The target is a pyridoxamine 5'-phosphate oxidase N-terminal domain-containing protein from a Chloroflexota bacterium.

Target sequence: MAANGILLLGTIRADGWPRISPCETYVVDGELLLGMMWQSKKALDLLRDPRITIATVQVDREPKVGDLKLYGSVADVPEPDRRQAYSDVLNAAISWRPKEPYHLFSVDVERAGFISFGDDKKLLRWSVERGVEVLRHPDAAGEG

Starting binder sequence: NKKNIKSFEDLKRHFGEYLKEHEAELRQVLKEYGSEQAVIKKMMDLFHQFMEENGLEEKLDSFTLTQFSKMMDEMYELVMGQ

Backbone model:
């Protein structure tokens, strides 16, 4: 999750329908941070209801890298020192800094799931209560 | 009248035209507050308005922070750097 890439977010609209939107993510001082356009719909969703799903983007028909999904909630990051740290990470990564205003959220991950295909098949899940659990992969179970 | 926007380049071109229609307002913000940041914040508000007026509100969340912020910087130079 040292993602300079785009992840897809699932947020909750005011009418209860899901919103799916792209978002850059960065890990800053051990926190997963989401930076967003000021007053974007996804940011307003999260300010109203902080529940979030985050998924990797799969564009290949045969994804050997796998698929990661995270479930949790966000918290606003208003503190100037934490916002400066985010800005510093972006500058180091892409030689550019966002100008205020923009929304910045941290993610409190409650559950995670990972599945991969191909030669190294894996099915994993993670939760606060149980830590990492290795589960039987559907393809491996059928083969066996 | 809603604009016919078929690409990101179309979007930027039409938004640039929209900002020029609001140039007097942007220059008043600069005069009153004395900062590029204040003008850019107003431009962000105008972008939301532009998207709503063109029936594109549902596409507002298609942008990442970096894409959006770089577009704002580009539009600032286009309109205010003249």

All structures and binding outcomes here are computed predictions, not measurements.

## Variant 1: L60Q

Leu60, in the binder's third helix, packs against Met37 in a target loop. With glutamine there, predicted binding is unchanged from the parent sequence, the best design so far. Gln60 only grazes target Met37 and Lys41, suggesting that the leucine's hydrophobic contact is dispensable.

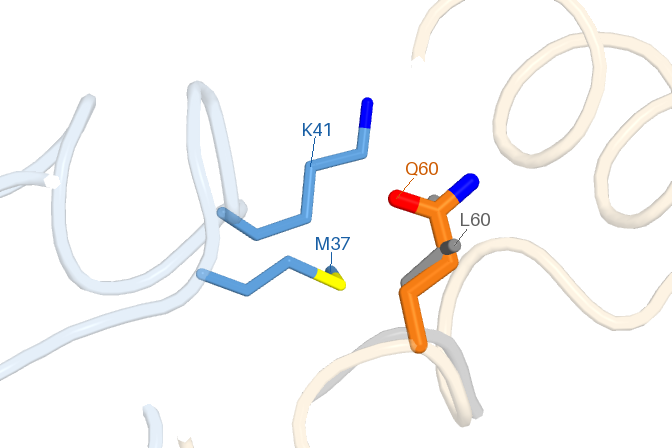
L60Q beside target Met37 and Lys41, with the old side chain gray, the new one orange and target residues blue. In every panel, a dashed line is a polar contact in that particular model; the description keeps to bonds found in a majority of the models.

## Variant 2: L30K+K59L+L60A

Binder Leu30 (first helix) and Lys59 (third) make no lasting target contact, while Leu60 rests on target Met37. The variant scores level with the parent sequence. Lys30 and Leu59 stay clear of the target, and Ala60 hardly reaches Met37, which binder His48 now touches. Again, position 60 seems not to need a large hydrophobic group.

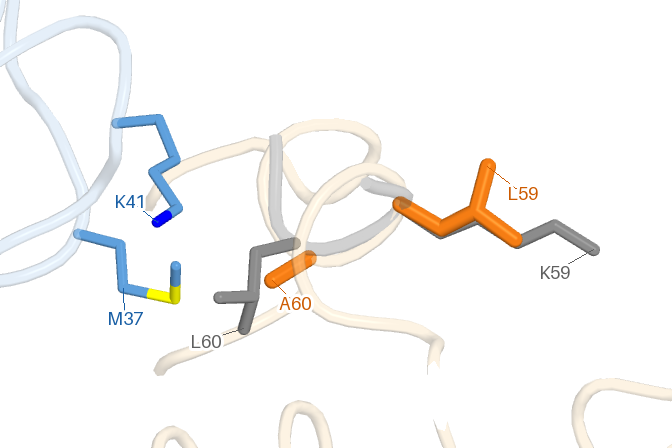
L60A and K59L near target Met37 and Lys41.

## Variant 3: H14Y

His14, in the binder's first helix, has no stable contact with the target. Predicted affinity holds steady. Tyr14 makes none either, so its ring presumably has nothing to contribute.

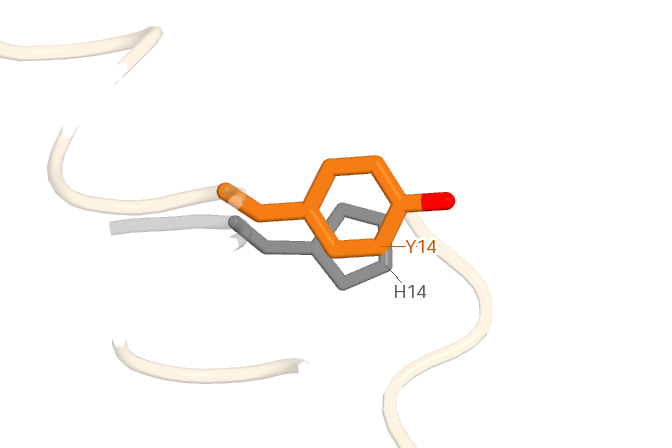
H14Y, with no target residue near enough to draw.

## Variant 4: E36I+D61T+L65P

Glu36, in the binder's second helix, brushes target Lys99. Asp61, in the third, packs against target Lys41 and Lys42, hydrogen-bonds to their backbone and forms a salt bridge with Lys42. Leu65, in the fourth, lies against target Gly35, Met36, Pro98 and Tyr102.

Predicted affinity falls sharply, and the binder can no longer be placed reliably. Threonine lacks aspartate's charge, and proline cannot reach as far as leucine and may distort the helix. Either could be responsible, but the three mutations are not separated.

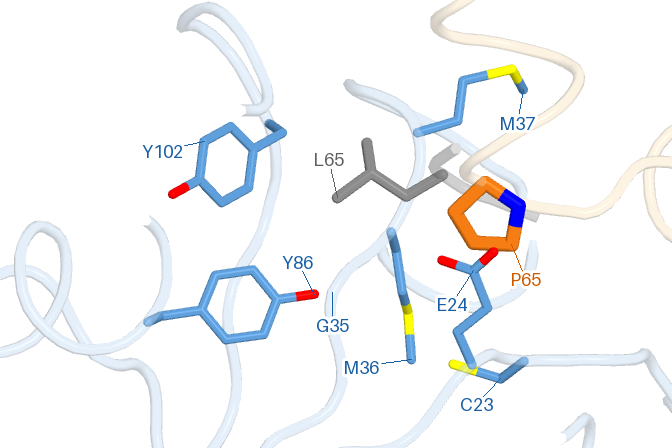
L65P overlaid on the parent pose, near target Gly35, Met36, Met37, Tyr86 and Tyr102.

## Variant 5: E36Y+D45P+L60K

Binder Glu36 and Asp45, both in the second helix, skim target Lys99 and Gln39 respectively, and Leu60 contacts Met37. The calculation disfavors this combination. Tyr36 and Pro45 make no steady contact, Lys60 barely meets Met37, and binder Gln37 loses its hydrogen bond to the backbone of target Glu100. Proline may disturb the helix, or Lys60 may be repelled by nearby target Lys41.

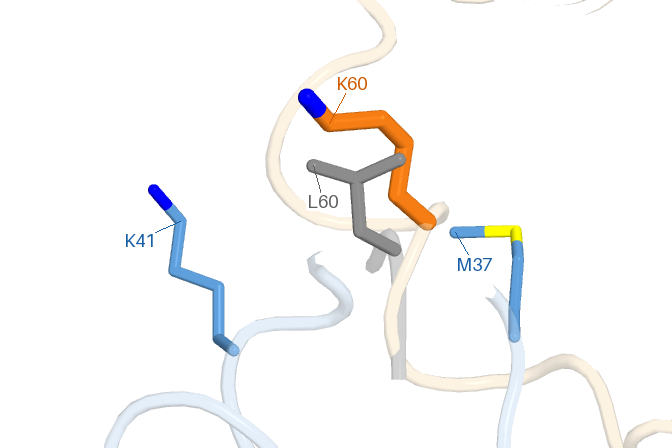
L60K beside target Met37 and Lys41.

## Variant 6: I40E+D61W

Ile40, in the binder's second helix, packs against target Lys99, and Asp61 engages target Lys41 and Lys42. The variant scores below the parent sequence. Glu40 gains a salt bridge with Lys99, while Trp61 lies against target Arg19, Ser21 and Pro22. It keeps a backbone hydrogen bond to Lys42 but loses aspartate's side-chain bonds, a loss that may outweigh the new contacts.

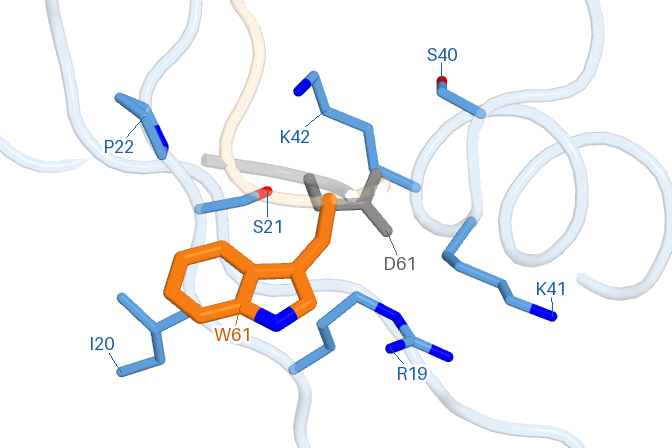
D61W among target Arg19, Ser21, Pro22, Lys41 and Lys42.

## Variant 7: E57Q+S62N

In the binder's third helix, Glu57 lightly touches target Lys41, and Ser62 does the same with Pro22. Predicted binding stays about the same. Both replacements remain marginal contacts, as might be expected of conservative polar swaps at the rim.

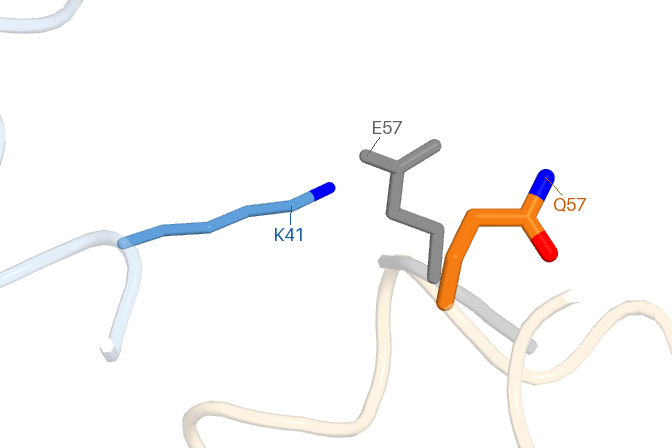
E57Q beside target Lys41.

## Variant 8: K41E+S69G+K70A

Binder Lys41, in the second helix, rests on target Pro101, while Ser69 and Lys70, in the fourth, pack against target Trp96. The calculation has no clear preference between variant and parent. Glu41 still meets Pro101, but Gly69 and Ala70 scarcely reach Trp96. Binder Asp73 gains a hydrogen bond to that tryptophan, perhaps offsetting the lost packing.

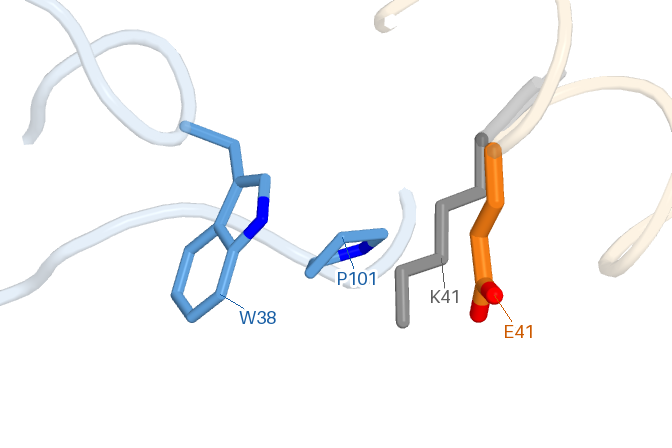
K41E near target Trp38 and Pro101.

## Variant 9: F63A+D73E

Phe63, in the loop before the binder's fourth helix, just touches target Lys42. Asp73, within that helix, forms a salt bridge with target Lys99. This variant scores far below the parent sequence and yields no dependable pose. Since glutamate keeps the charge and Phe63 is a marginal contact, the interface offers little explanation. Phe63 may support the binder's own fold, or position 73 may need the shorter acid.

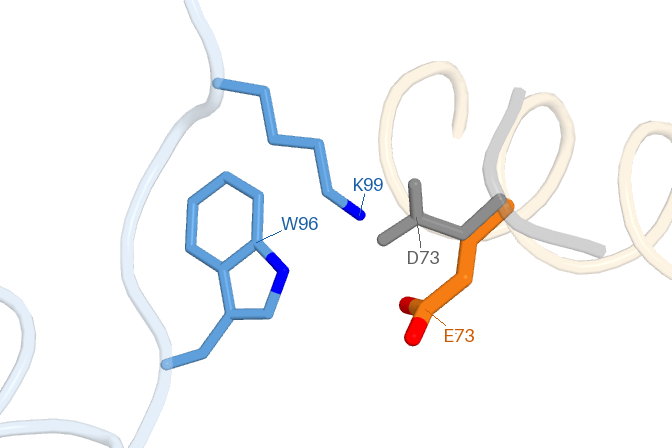
D73E overlaid on the parent pose, near target Trp96 and Lys99.

## Variant 10: S62D

Binder Ser62 grazes target Pro22. Predicted affinity is essentially unmoved. Asp62 grazes it too, and the added charge apparently finds no partner. Binder Gln37 loses its hydrogen bond to target Glu100, so that bond looks inessential.

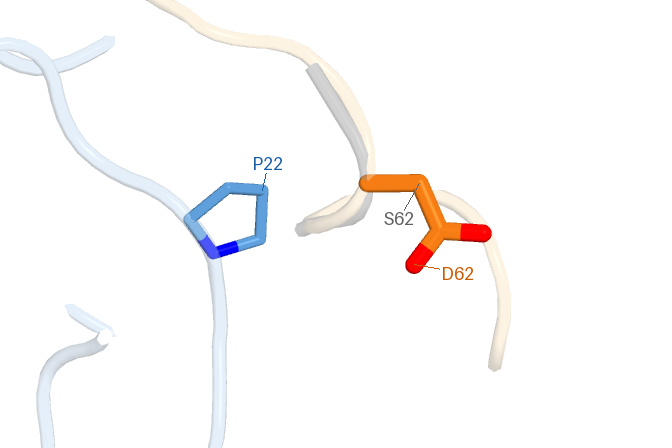
S62D beside target Pro22.

## Variant 11: L60A+S69Q

Binder Leu60 packs against target Met37, and Ser69 against Trp96. Predicted affinity rises, and this variant becomes the parent sequence.

The longer Gln69 keeps Trp96, adds packing on target Lys99 and hydrogen-bonds to its backbone. As in variant 2, Ala60 nearly loses Met37, binder His48 picks it up, and Ile40 leaves Lys99. Better reach into the target loop is a plausible explanation, though neither mutation is tested alone.

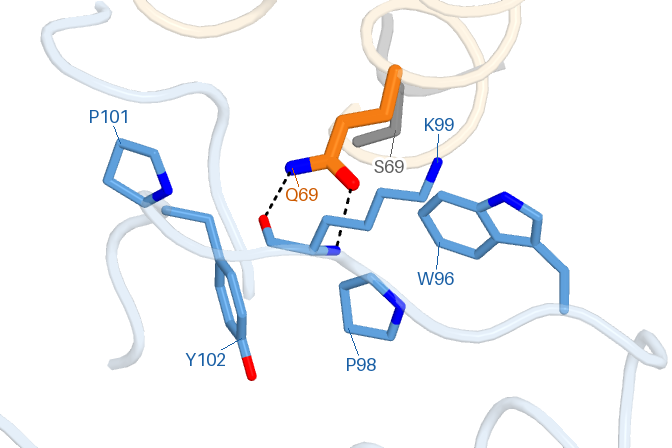
S69Q beside target Trp96, Pro98, Lys99, Pro101 and Tyr102.

## Variant 12: K41A+K70R

Binder Lys41 lies against target Pro101, and Lys70 against Trp96. Predicted binding is reduced. Arg70 keeps Trp96 and adds a hydrogen bond to the backbone of target Ile94, but Ala41 barely reaches Pro101, and binder His48 loses its packing on target Met37 and Gln39. The second helix may sit less snugly. Glutamate was tolerated at position 41 in variant 8, so length may matter more there than charge.

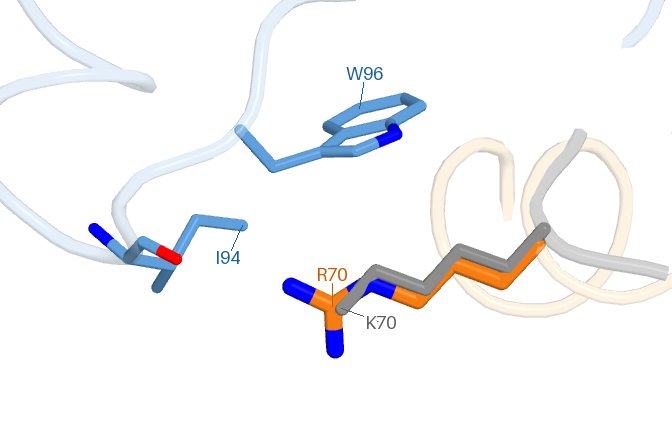
K70R beside target Ile94 and Trp96.

## Variant 13: E36D+M44L+Q69Y

In the binder's second helix, Glu36 brushes target Lys99 and Met44 packs against Pro101. Gln69 contacts target Trp96 and Lys99. The calculation favors the variant, which becomes the new parent sequence.

Asp36 has no steady contact, while Leu44 touches both Trp38 and Pro101 of the target. Tyr69 gives up Lys99 but packs against target Met37, Trp96, Pro98, Pro101 and Tyr102, and hydrogen-bonds to the backbone of Trp38 and Pro101. Binder Leu65 also gains target Tyr86. A ring tipped with a hydroxyl seems well suited to these hydrophobic loops with accessible backbone, although the gain belongs to the mutations as a set.

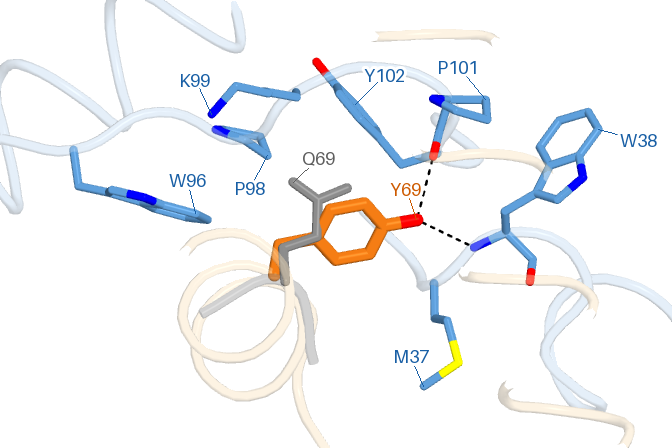
Q69Y among target Met37, Trp38, Trp96, Pro98, Pro101 and Tyr102.

## Variant 14: L65F

Binder Leu65 now packs against target Gly35, Met36, Tyr86, Pro98 and Tyr102. Predicted binding improves with this single mutation, and it is carried forward. Phe65 touches the same residues, while binder Tyr69 loses its packing on Pro98 and Pro101. The contacts alone do not explain the gain, but the larger, flat ring probably fills this tyrosine-lined site more completely.

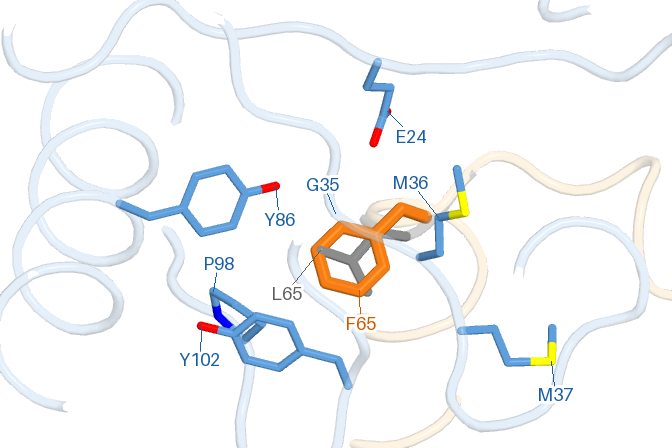
L65F among target Gly35, Met36, Tyr86, Pro98 and Tyr102.

## Variant 15: D61S+F63M+F68H

Binder Asp61 holds target Lys41 and Lys42, Phe63 skims Pro22 and Lys42, and Phe68, in the fourth helix, packs against Met37. Predicted affinity drops steeply. Met63 and His68 keep much the same contacts, but Ser61 only brushes target Ser21, Pro22 and Lys42, with no salt bridge or hydrogen bonds. That loss is a likely contributor, though the other mutations could also unsettle the binder's core.

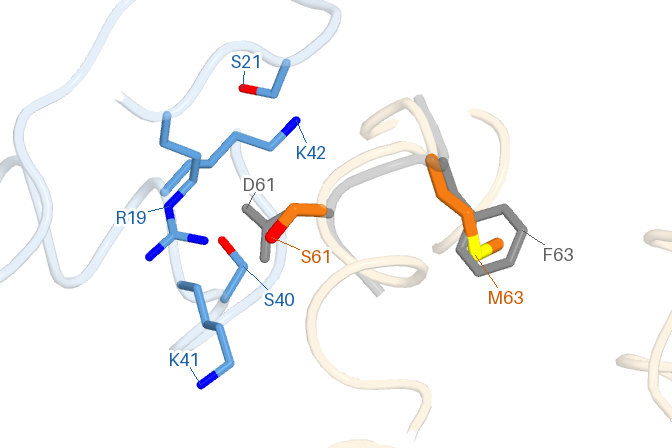
D61S and F63M near target Arg19, Ser21, Ser40, Lys41 and Lys42.

## Variant 16: F63W

Binder Phe63 makes only glancing contact with target Pro22 and Lys42. With tryptophan, predicted binding is unchanged. Trp63 has no lasting target contact, and binder Asp61 loses the hydrogen bond from its own backbone to Lys42. A large aromatic here may serve the binder's fold more than the interface.

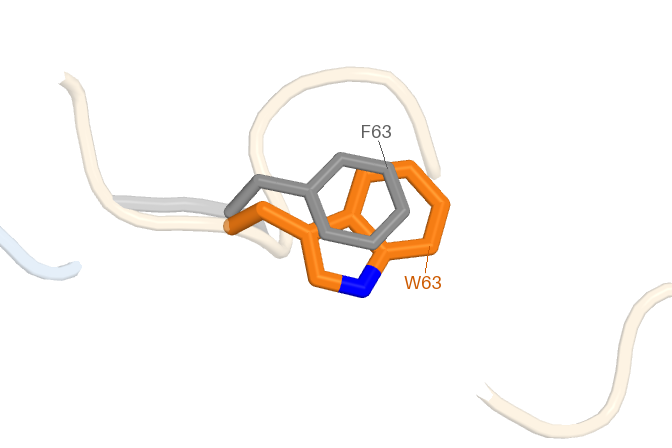
F63W, with no target residue near enough to draw.

## What the predictions favor

The best design is variant 14, which carries E36D+M44L+L60A+L65F+S69Y. It scores far above the starting binder, and its interface is predicted with confidence.

Final binder sequence: NKKNIKSFEDLKRHFGEYLKEHEAELRQVLKEYGSDQAVIKKMLDLFHQFMEENGLEEKADSFTFTQFYKMMDEMYELVMGQ

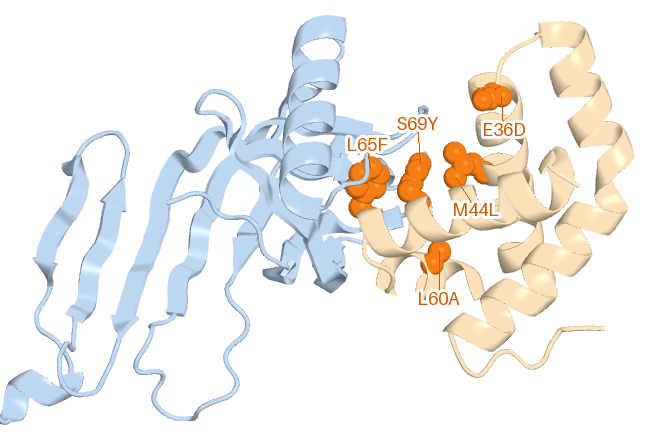
The final complex, with the target pale blue, the binder pale orange and the side chains that differ from the start as orange spheres.

The predictions favor aromatic side chains on the binder's fourth helix. Phe65, against target Gly35, Met36, Tyr86, Pro98 and Tyr102, is the only gain traced to a single mutation. Tyr69 combines packing with hydrogen bonds to the backbone of target Trp38 and Pro101. From the second helix, Leu44 adds hydrophobic contact with those same residues, and binder Phe47 joins Phe68 against target Met37.

Polar contacts surround this center. Binder Asp61 supplies a short acid for target Lys41 and Lys42, and every variant replacing it scores lower, though always with other mutations present. Binder Asp73 pairs with target Lys99, and Glu58 with Arg13 and Arg19. The binder's Thr64 and Thr66 hydrogen-bond to target Glu24, and its His48 to the Trp38 backbone, although these three positions and Glu58 are never varied.

Binder positions 14, 57, 60 and 62 tolerate substitution. The calculations argue for caution with prolines in helices, with replacing Asp61 or Asp73, and with removing the ring at 63 or shortening the side chain at 41, all changes seen only within disfavored combinations.